# Minibinder variants against a Paenibacillaceae polysaccharide deacetylase family protein

Target sequence: MAAAAATIYNEVKTEEKLLAFTFDDGPNPEWTPQFLEQFKAYGGKATFYVHGTNMEKYPDIARRIVEEGHELGNHSYSHPHLPELDREGQAAELQRAEQLITAVTGSRPKTFRPPYLAVNDELLDVAGEFGYAVIHGVNLNANDWDMPGISHIVDTTLAVMRSGSILLFHDGFGDRSQSLAAISILLEKAAAQGYRFVTVSELLGLQSKQ

Starting binder, the first reference: MKSPYEIAKEILEKLGEKFTPEFREKAKSVKNALELSELLEKAKENGYEEAYKELLEIIKKIRI

The two are predicted to dock like this:
Amino acid sequence: MAAAAATIYNEVKTEEKLLAFTFDDGPNPEWTPQFLEQFKAYGGKATFYVHGTNMEKYPDIARRIVEEGHELGNHSYSHPHLPELDREGQAAELQRAEQLITAVTGSRPKTFRPPYLAVNDELLDVAGEFGYAVIHGVNLNANDWDMPGISHIVDTTLAVMRSGSILLFHDGFGDRSQSLAAISILLEKAAAQGYRFVTVSELLGLQSKQ
Amino acid sequence: MKSPYEIAKEILEKLGEKFTPEFREKAKSVKNALELSELLEKAKENGYEEAYKELLEIIKKIRI
Repeated sequence: MAAAAATIYNEVKTEEKLLAFTFDDGPNPEWTPQFLEQFKAYGGKATFYVHGTNMEKYPDIARRIVEEGHELGNHSYSHPHLPELDREGQAAELQRAEQLITAVTGSRPKTFRPPYLAVNDELLDVAGEFGYAVIHGVNLNANDWDMPGISHIVDTTLAVMRSGSILLFHDGFGDRSQSLAAISILLEKAAAQGYRFVTVSELLGLQSKQ
Repeated sequence: MKSPYEIAKEILEKLGEKFTPEFREKAKSVKNALELSELLEKAKENGYEEAYKELLEIIKKIRI
């Protein structure tokens, strides 16, 4: 109970050229596999913030994510607005999604992205009890979910991208064709600059080094 | 087609609640989901009940 409130991360300070690409709302049978193929081409890893209702529908895609070395992170069970729930409701949403993720990976998730990026003090306390880092990101103006144009997604992301950035995109809902095209461009440009692509947990692990 | 952020701004202008200058400025500048979520929590903290209700409906339609 008296565990520290969870910390919110947008990035990890590092001189290593590392980026954590992240994707919300999956798994999705149309889009998630296409993102996985793009990371395979670079020998890179990403993080997928999945919600439990999609985990129940598409467990085989979730297994592929893990088998290819990516991270599954918690995005709640039903994608509710968590701050309007009481503490027990918040914990139930996180616990139920955690159980589904653990069944696939064999271990508890380490990171959590709240639906709508919405937090309050109580949710940070609950996430802290679960041992989660809470994950936002730096490219919040990309708004890829809204389909603002491939160039907009790319340009707004490049404007803020730097070593240790956590980059927020979506694979799980709606038409993800602009997101997919933007990721292809971003991976190519970032690799040309010497970046490697790691999971959020790998990036956070740099902070525990001495 | 209006963005959810422009819809939020228009709804808050129509409500007629007496908002603090800080809240007004934040509402005018919202351009991403995090800023909209923060505005929603500020509405709750300030007791702006109708604004909170309207903003909550908007954010849930974003589906992210």

All structures and binding outcomes here are computed predictions, not measurements.

## R63P

Binder R63, in the C-terminal loop, lies against target F173. The proline variant is predicted to bind better and becomes the reference. P63 keeps that contact and adds target W145, although binder I64 loses its backbone hydrogen bond with target Y116. A compact, nonpolar ring probably suits these aromatic neighbors and may also stiffen the tail.

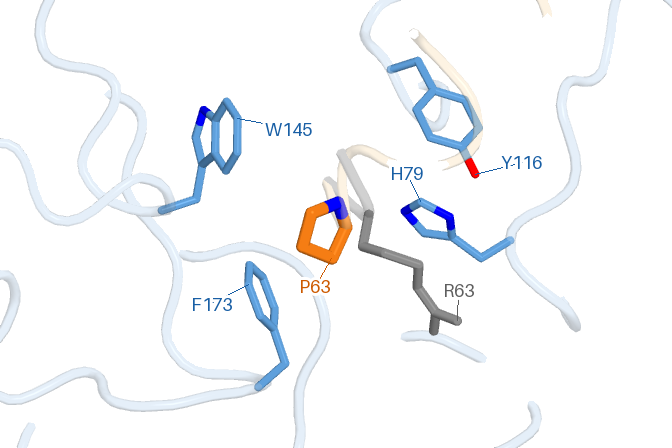
R63P near target H79, Y116, W145 and F173, with the old side chain gray, the new one orange and target residues blue. Only one of the repeated predictions is pictured each time, with dashes for its possible hydrogen bonds; the discussion ignores those that don't recur across predictions.

## N32Q + S37M + K60W

Binder loop residue N32 touches target L140 and hydrogen-bonds to N141. S37, in helix 3, bonds to the target's Y116 backbone and touches A118. K60, in helix 4, meets target H81 and forms a salt bridge with E84.

This variant ranks far lower, and the model cannot place it reliably. Every replacement adds bulk, methionine lacks serine's hydroxyl, and tryptophan cannot form the salt bridge. Any of these could contribute.

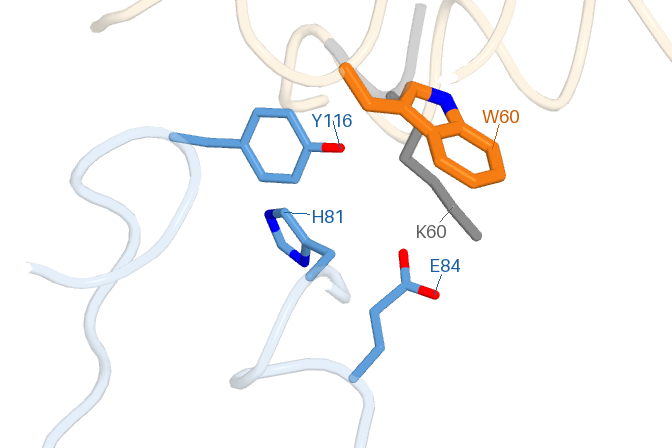
K60W beside target H81, E84 and Y116.

## Y5L + K31A + L56M

Binder Y5, in helix 1, rests against target N143 and W145 and hydrogen-bonds to N143. Loop residue K31 touches target N141 and bonds to N143 through its backbone, while L56 in helix 4 contacts target H81 and E84.

Together the replacements are predicted to impair binding severely, and no dependable binding mode emerges. Losing the tyrosine's ring and hydroxyl is a plausible cause, but it cannot be separated from the other changes.

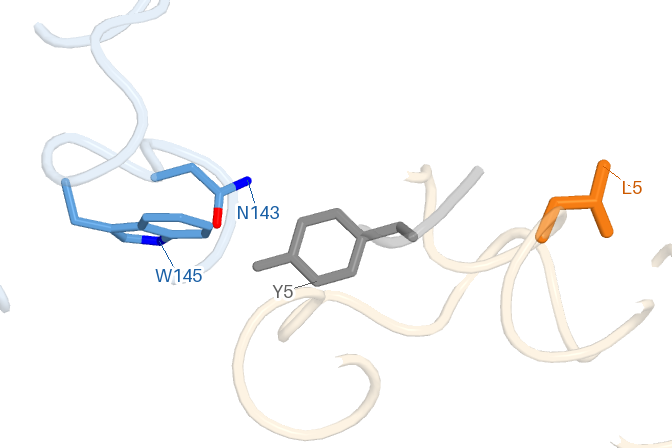
Y5L near target N143 and W145, with the variant laid onto the earlier design's pose.

## N32L + L34I

Binder N32 bonds to target N141 beside L140, and L34 in helix 3 sits against target L117, H136 and L140. Predicted binding is much weaker, and the variant's placement is uncertain. Leucine cannot reproduce asparagine's side-chain hydrogen bond, while isoleucine branches closer to the backbone than leucine and may fit the patch less well.

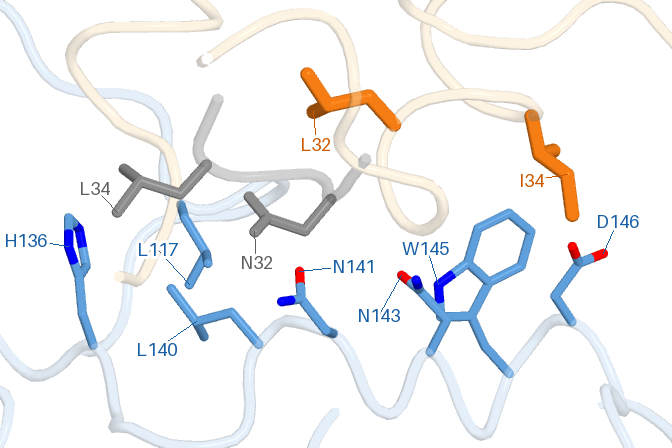
L34I and N32L near target L117, H136, L140 and N141, with the variant laid onto the earlier design's pose.

## P4L + L34V + K60Q

Binder P4, in helix 1, touches target W145. L34 contacts the target's L117, H136 and L140 patch, and K60 pairs with target E84 beside H81. The combination is predicted to destabilize the complex greatly.

L4 and V34 keep their predecessors' partners, while Q60 retains H81 without the salt bridge. New contacts, from binder A33 to target L117 and binder Y52 to target E84, do not compensate. The lost charge pair or looser packing by valine may be responsible, though neither is isolated.

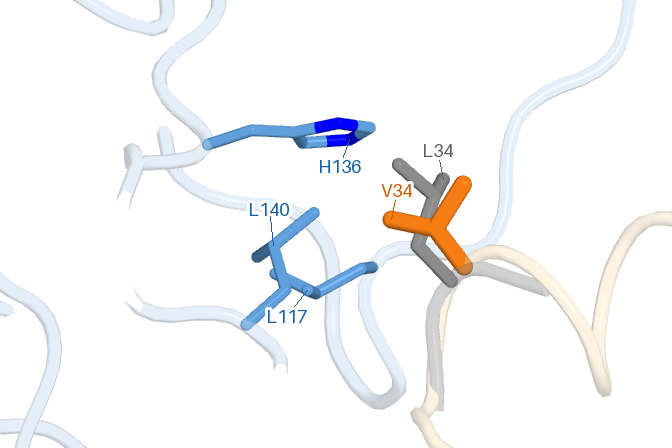
L34V against target L117, H136 and L140.

## L12V + I59L

Binder L12, in helix 1, has no lasting contact with the target, while I59 in helix 4 leans on target Y116. The variant ranks higher and takes over as the reference. V12 stays off the interface and L59 still meets Y116, so the contacts do not explain the gain. Leucine may fit the aromatic ring better, or V12 may adjust the binder's own packing.

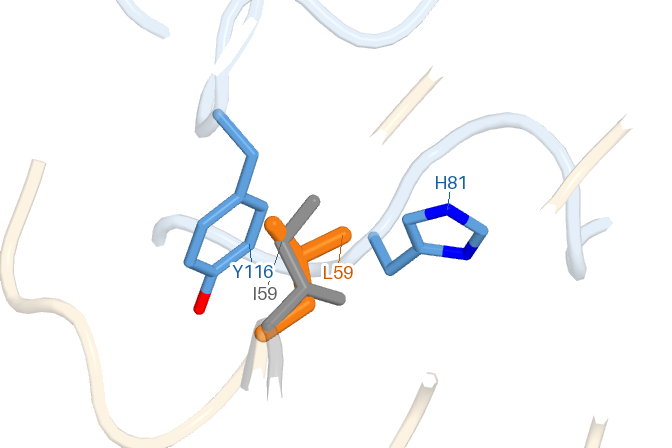
I59L near target H81 and Y116.

## P21E + L40V + I64V

Binder P21 lies off the interface in helix 2, and L40 in helix 3 contacts target H81. The terminal I64 nestles against target Y116, W145 and H170, with backbone hydrogen bonds to H75 and H79. These replacements are predicted to strengthen binding, and all are carried into the new reference.

E21 remains off the interface, and V40 only grazes H81. V64 keeps the packing and the H79 bond, gives up the H75 bond and restores the backbone pairing with Y116. A smaller terminal side chain may let the tail settle better, although the gain belongs to the combination.

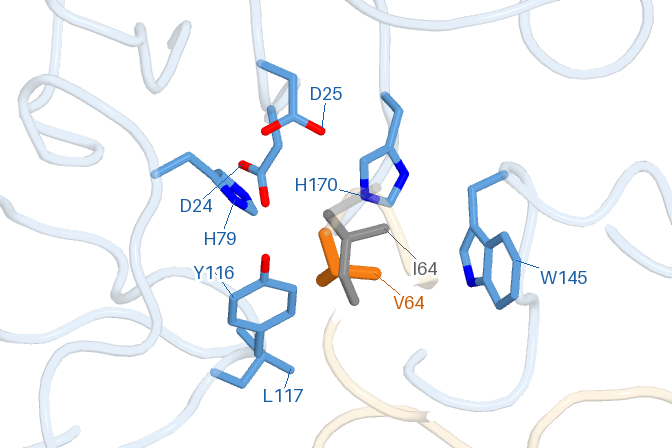
I64V among target D24, D25, H79, Y116, W145 and H170.

## K18N + E38I + E45K

Binder K18 is in a loop, and E38 and E45 are in helix 3. None engages the target consistently. The variant ranks about level with the reference, which is retained. The new residues also stay clear, probably explaining why these charge changes matter little.

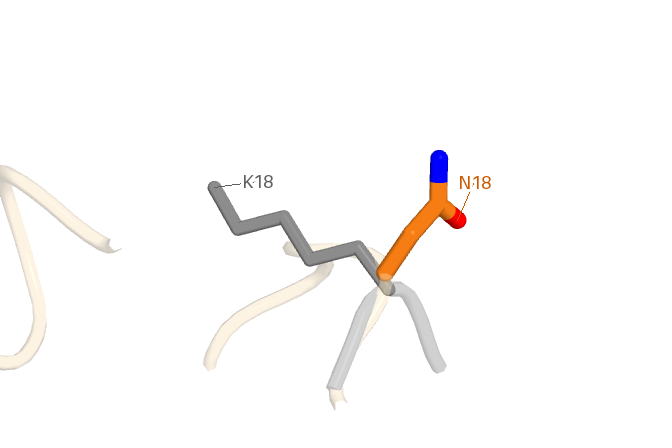
K18N, with no target residue close enough to draw.

## F23Q

Binder F23, in helix 2, makes no persistent target contact. Glutamine here is predicted to weaken binding and is not kept. Q23 is also off the interface, and a new hydrogen bond from binder K44 to the target's P83 backbone does not offset the loss. The phenyl ring may support the binder's fold in a way a polar side chain cannot.

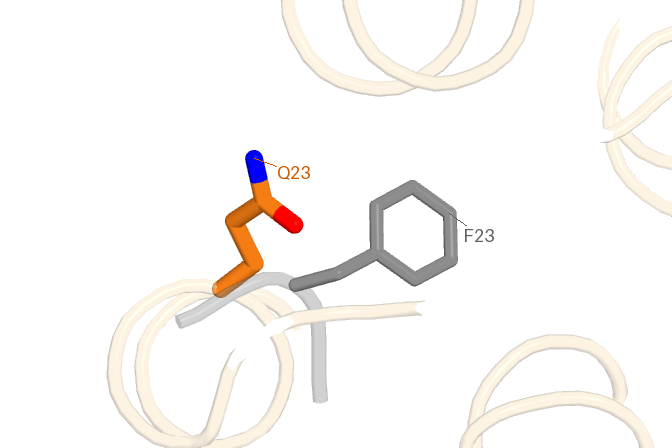
F23Q, with no target residue within drawing range.

## E57A

Binder E57 is in helix 4, without a regular target partner. Predicted binding is essentially unchanged, and the reference stands. A57 gains no partner either, suggesting the carboxylate is dispensable.

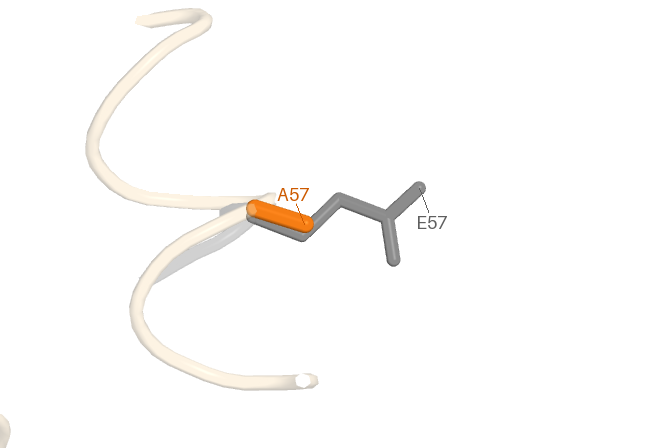
E57A, with no target residue near enough to show.

## E35Q

Binder E35 follows L34 in helix 3 but does not hold on to the target. The variant ranks much the same and is set aside. Q35 also stays unengaged, so neutralizing the charge appears to matter little.

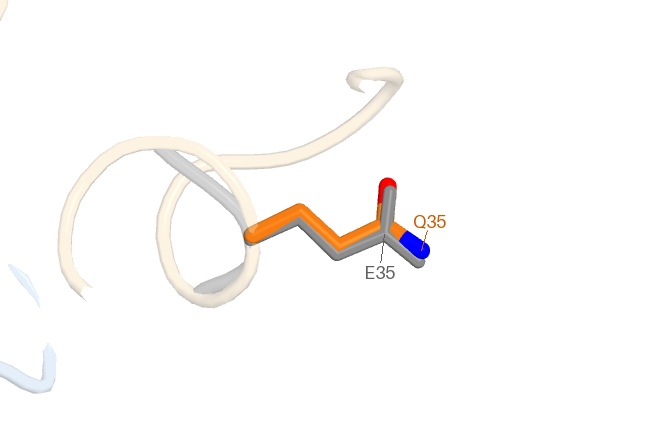
E35Q, with no target residue close enough to draw.

## K61T

Binder K61, in helix 4, lacks the stable target contacts of its neighbor K60. Threonine leaves predicted binding about where it was and is not adopted. T61 makes no lasting contact, consistent with this lysine's charge being unnecessary.

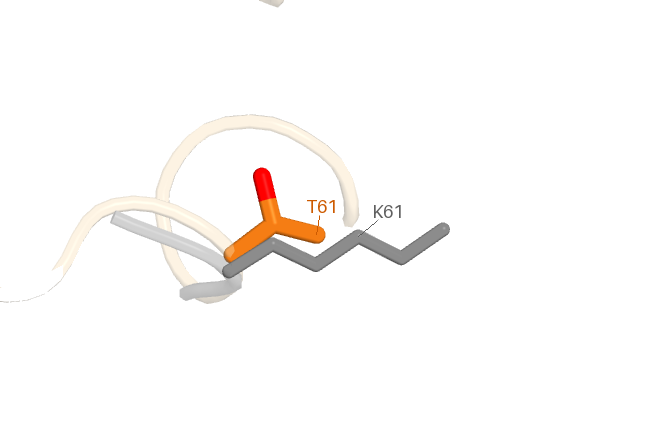
K61T, with no target residue within drawing range.

## E35Q + I58V

Binder E35 and I58, in helices 3 and 4, are both outside the interface. The complex is predicted to be about as stable as before, so the reference remains. Neither new residue engages the target, and the binder seems to tolerate the smaller valine.

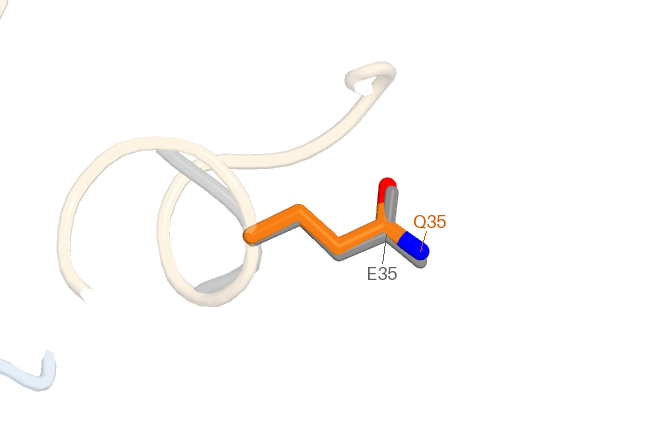
E35Q, with no target residue near enough to show.

## S37R

Binder S37 hydrogen-bonds to the target's Y116 backbone and sits against A118. With arginine, the design is predicted to bind far worse and has no reliable placement. This isolated replacement suggests that the site needs a small side chain able to bond at short range. Crowding would also fit the earlier variant containing S37M.

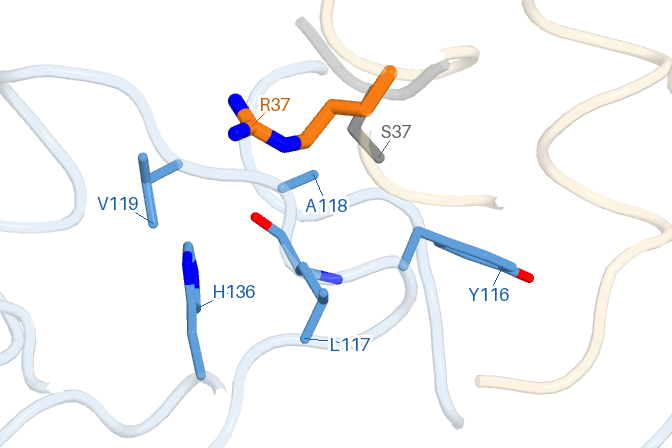
S37R near target Y116, L117, A118, V119 and H136.

## K9R + E57A

Binder K9 in helix 1 and E57 in helix 4 have no consistent target partners. The pair makes no appreciable difference to the ranking and is dropped. R9 preserves the positive charge, and neither it nor A57 joins the interface.

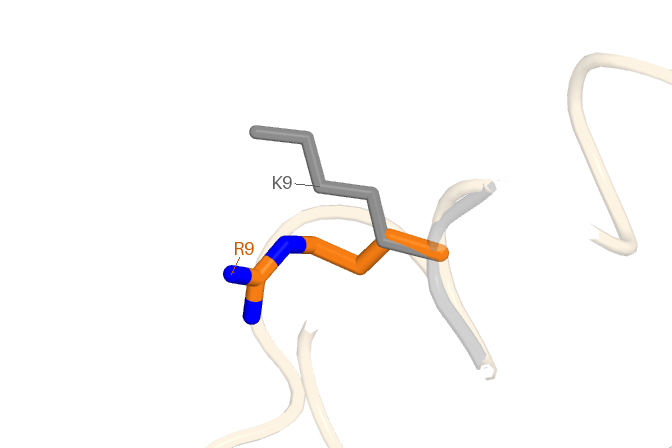
K9R, with no target residue close enough to draw.

## E45K + E49D

Binder E45 in helix 3 and E49 in helix 4 both lie off the interface. Predicted binding holds roughly steady, as does the choice of reference. K45 and D49 find no lasting partners, which probably makes the charge reversal and shortening tolerable.

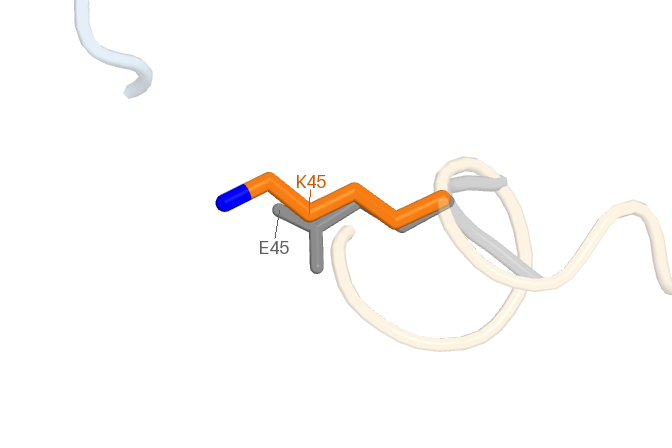
E45K, with no target residue within drawing range.

## L15Y + K61T

Neither binder L15 in helix 1 nor K61 in helix 4 has a sustained target contact. The variant ranks alongside the reference without displacing it. Y15 and T61 remain unengaged, so the added aromatic ring apparently offers the interface nothing.

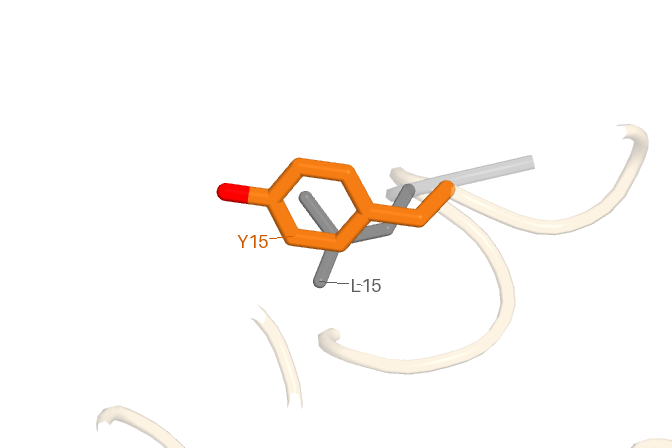
L15Y, with no target residue near enough to show.

## N32Y + A33Y

Binder N32 touches target L140 and bonds to N141, while A33 in helix 3 only brushes target Y116 and N143. The double replacement is predicted to weaken binding sharply and is not retained.

The binder shifts. Y32 meets target N141 and H152, Y33 touches target L140, and binder Y33, L34 and E35 hydrogen-bond to N141. However, binder P4 loses target W145, and Y5 loses target N143. The bulky rings probably force a poorer arrangement that pulls helix 1 from its partners.

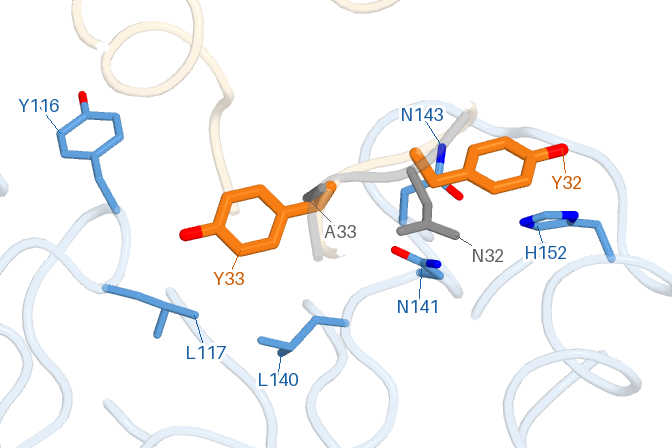
N32Y and A33Y near target Y116, L140, N141, N143 and H152, with the old binder laid onto the new pose.

## Best design

The best design combines L12V, P21E, L40V, I59L, R63P and I64V. It ranks far higher than the starting binder, and its interface is modelled with confidence.

Final sequence: MKSPYEIAKEIVEKLGEKFTEEFREKAKSVKNALELSELVEKAKENGYEEAYKELLEILKKIPV

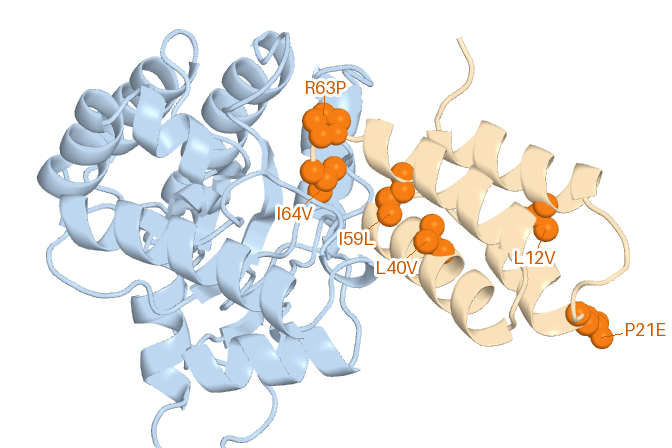
The final complex, with the target pale blue, the binder pale orange and side chains that differ from the start as orange spheres.

## What the predictions favor

The predictions favor a compact, nonpolar binder tail. I62, P63 and V64 gather around target W145, with P63 also meeting F173 and V64 meeting Y116 and H170. The tail's backbone hydrogen-bonds to target H79, Y116 and H170. In helix 4, binder leucines 56 and 59 cover target H81 and Y116 respectively, and positively charged K60 pairs with target E84.

Elsewhere, the favored binder keeps P4 and aromatic Y5 against target W145, with Y5 and the K31 backbone bonding to N143. Short, polar N32 bonds to target N141, L34 covers the L117, H136 and L140 patch, and small S37 bonds to the Y116 backbone. Among these residues, only S37 is changed alone, so support for the others is less direct.

The predictions argue against bulk at binder position 37, paired aromatics at 32 and 33, and glutamine in place of F23. Combinations that replace Y5, N32, L34 or K60 also rank far lower, while the charge changes at noncontacting positions 18, 35, 38, 45, 57 and 61 make little predicted difference.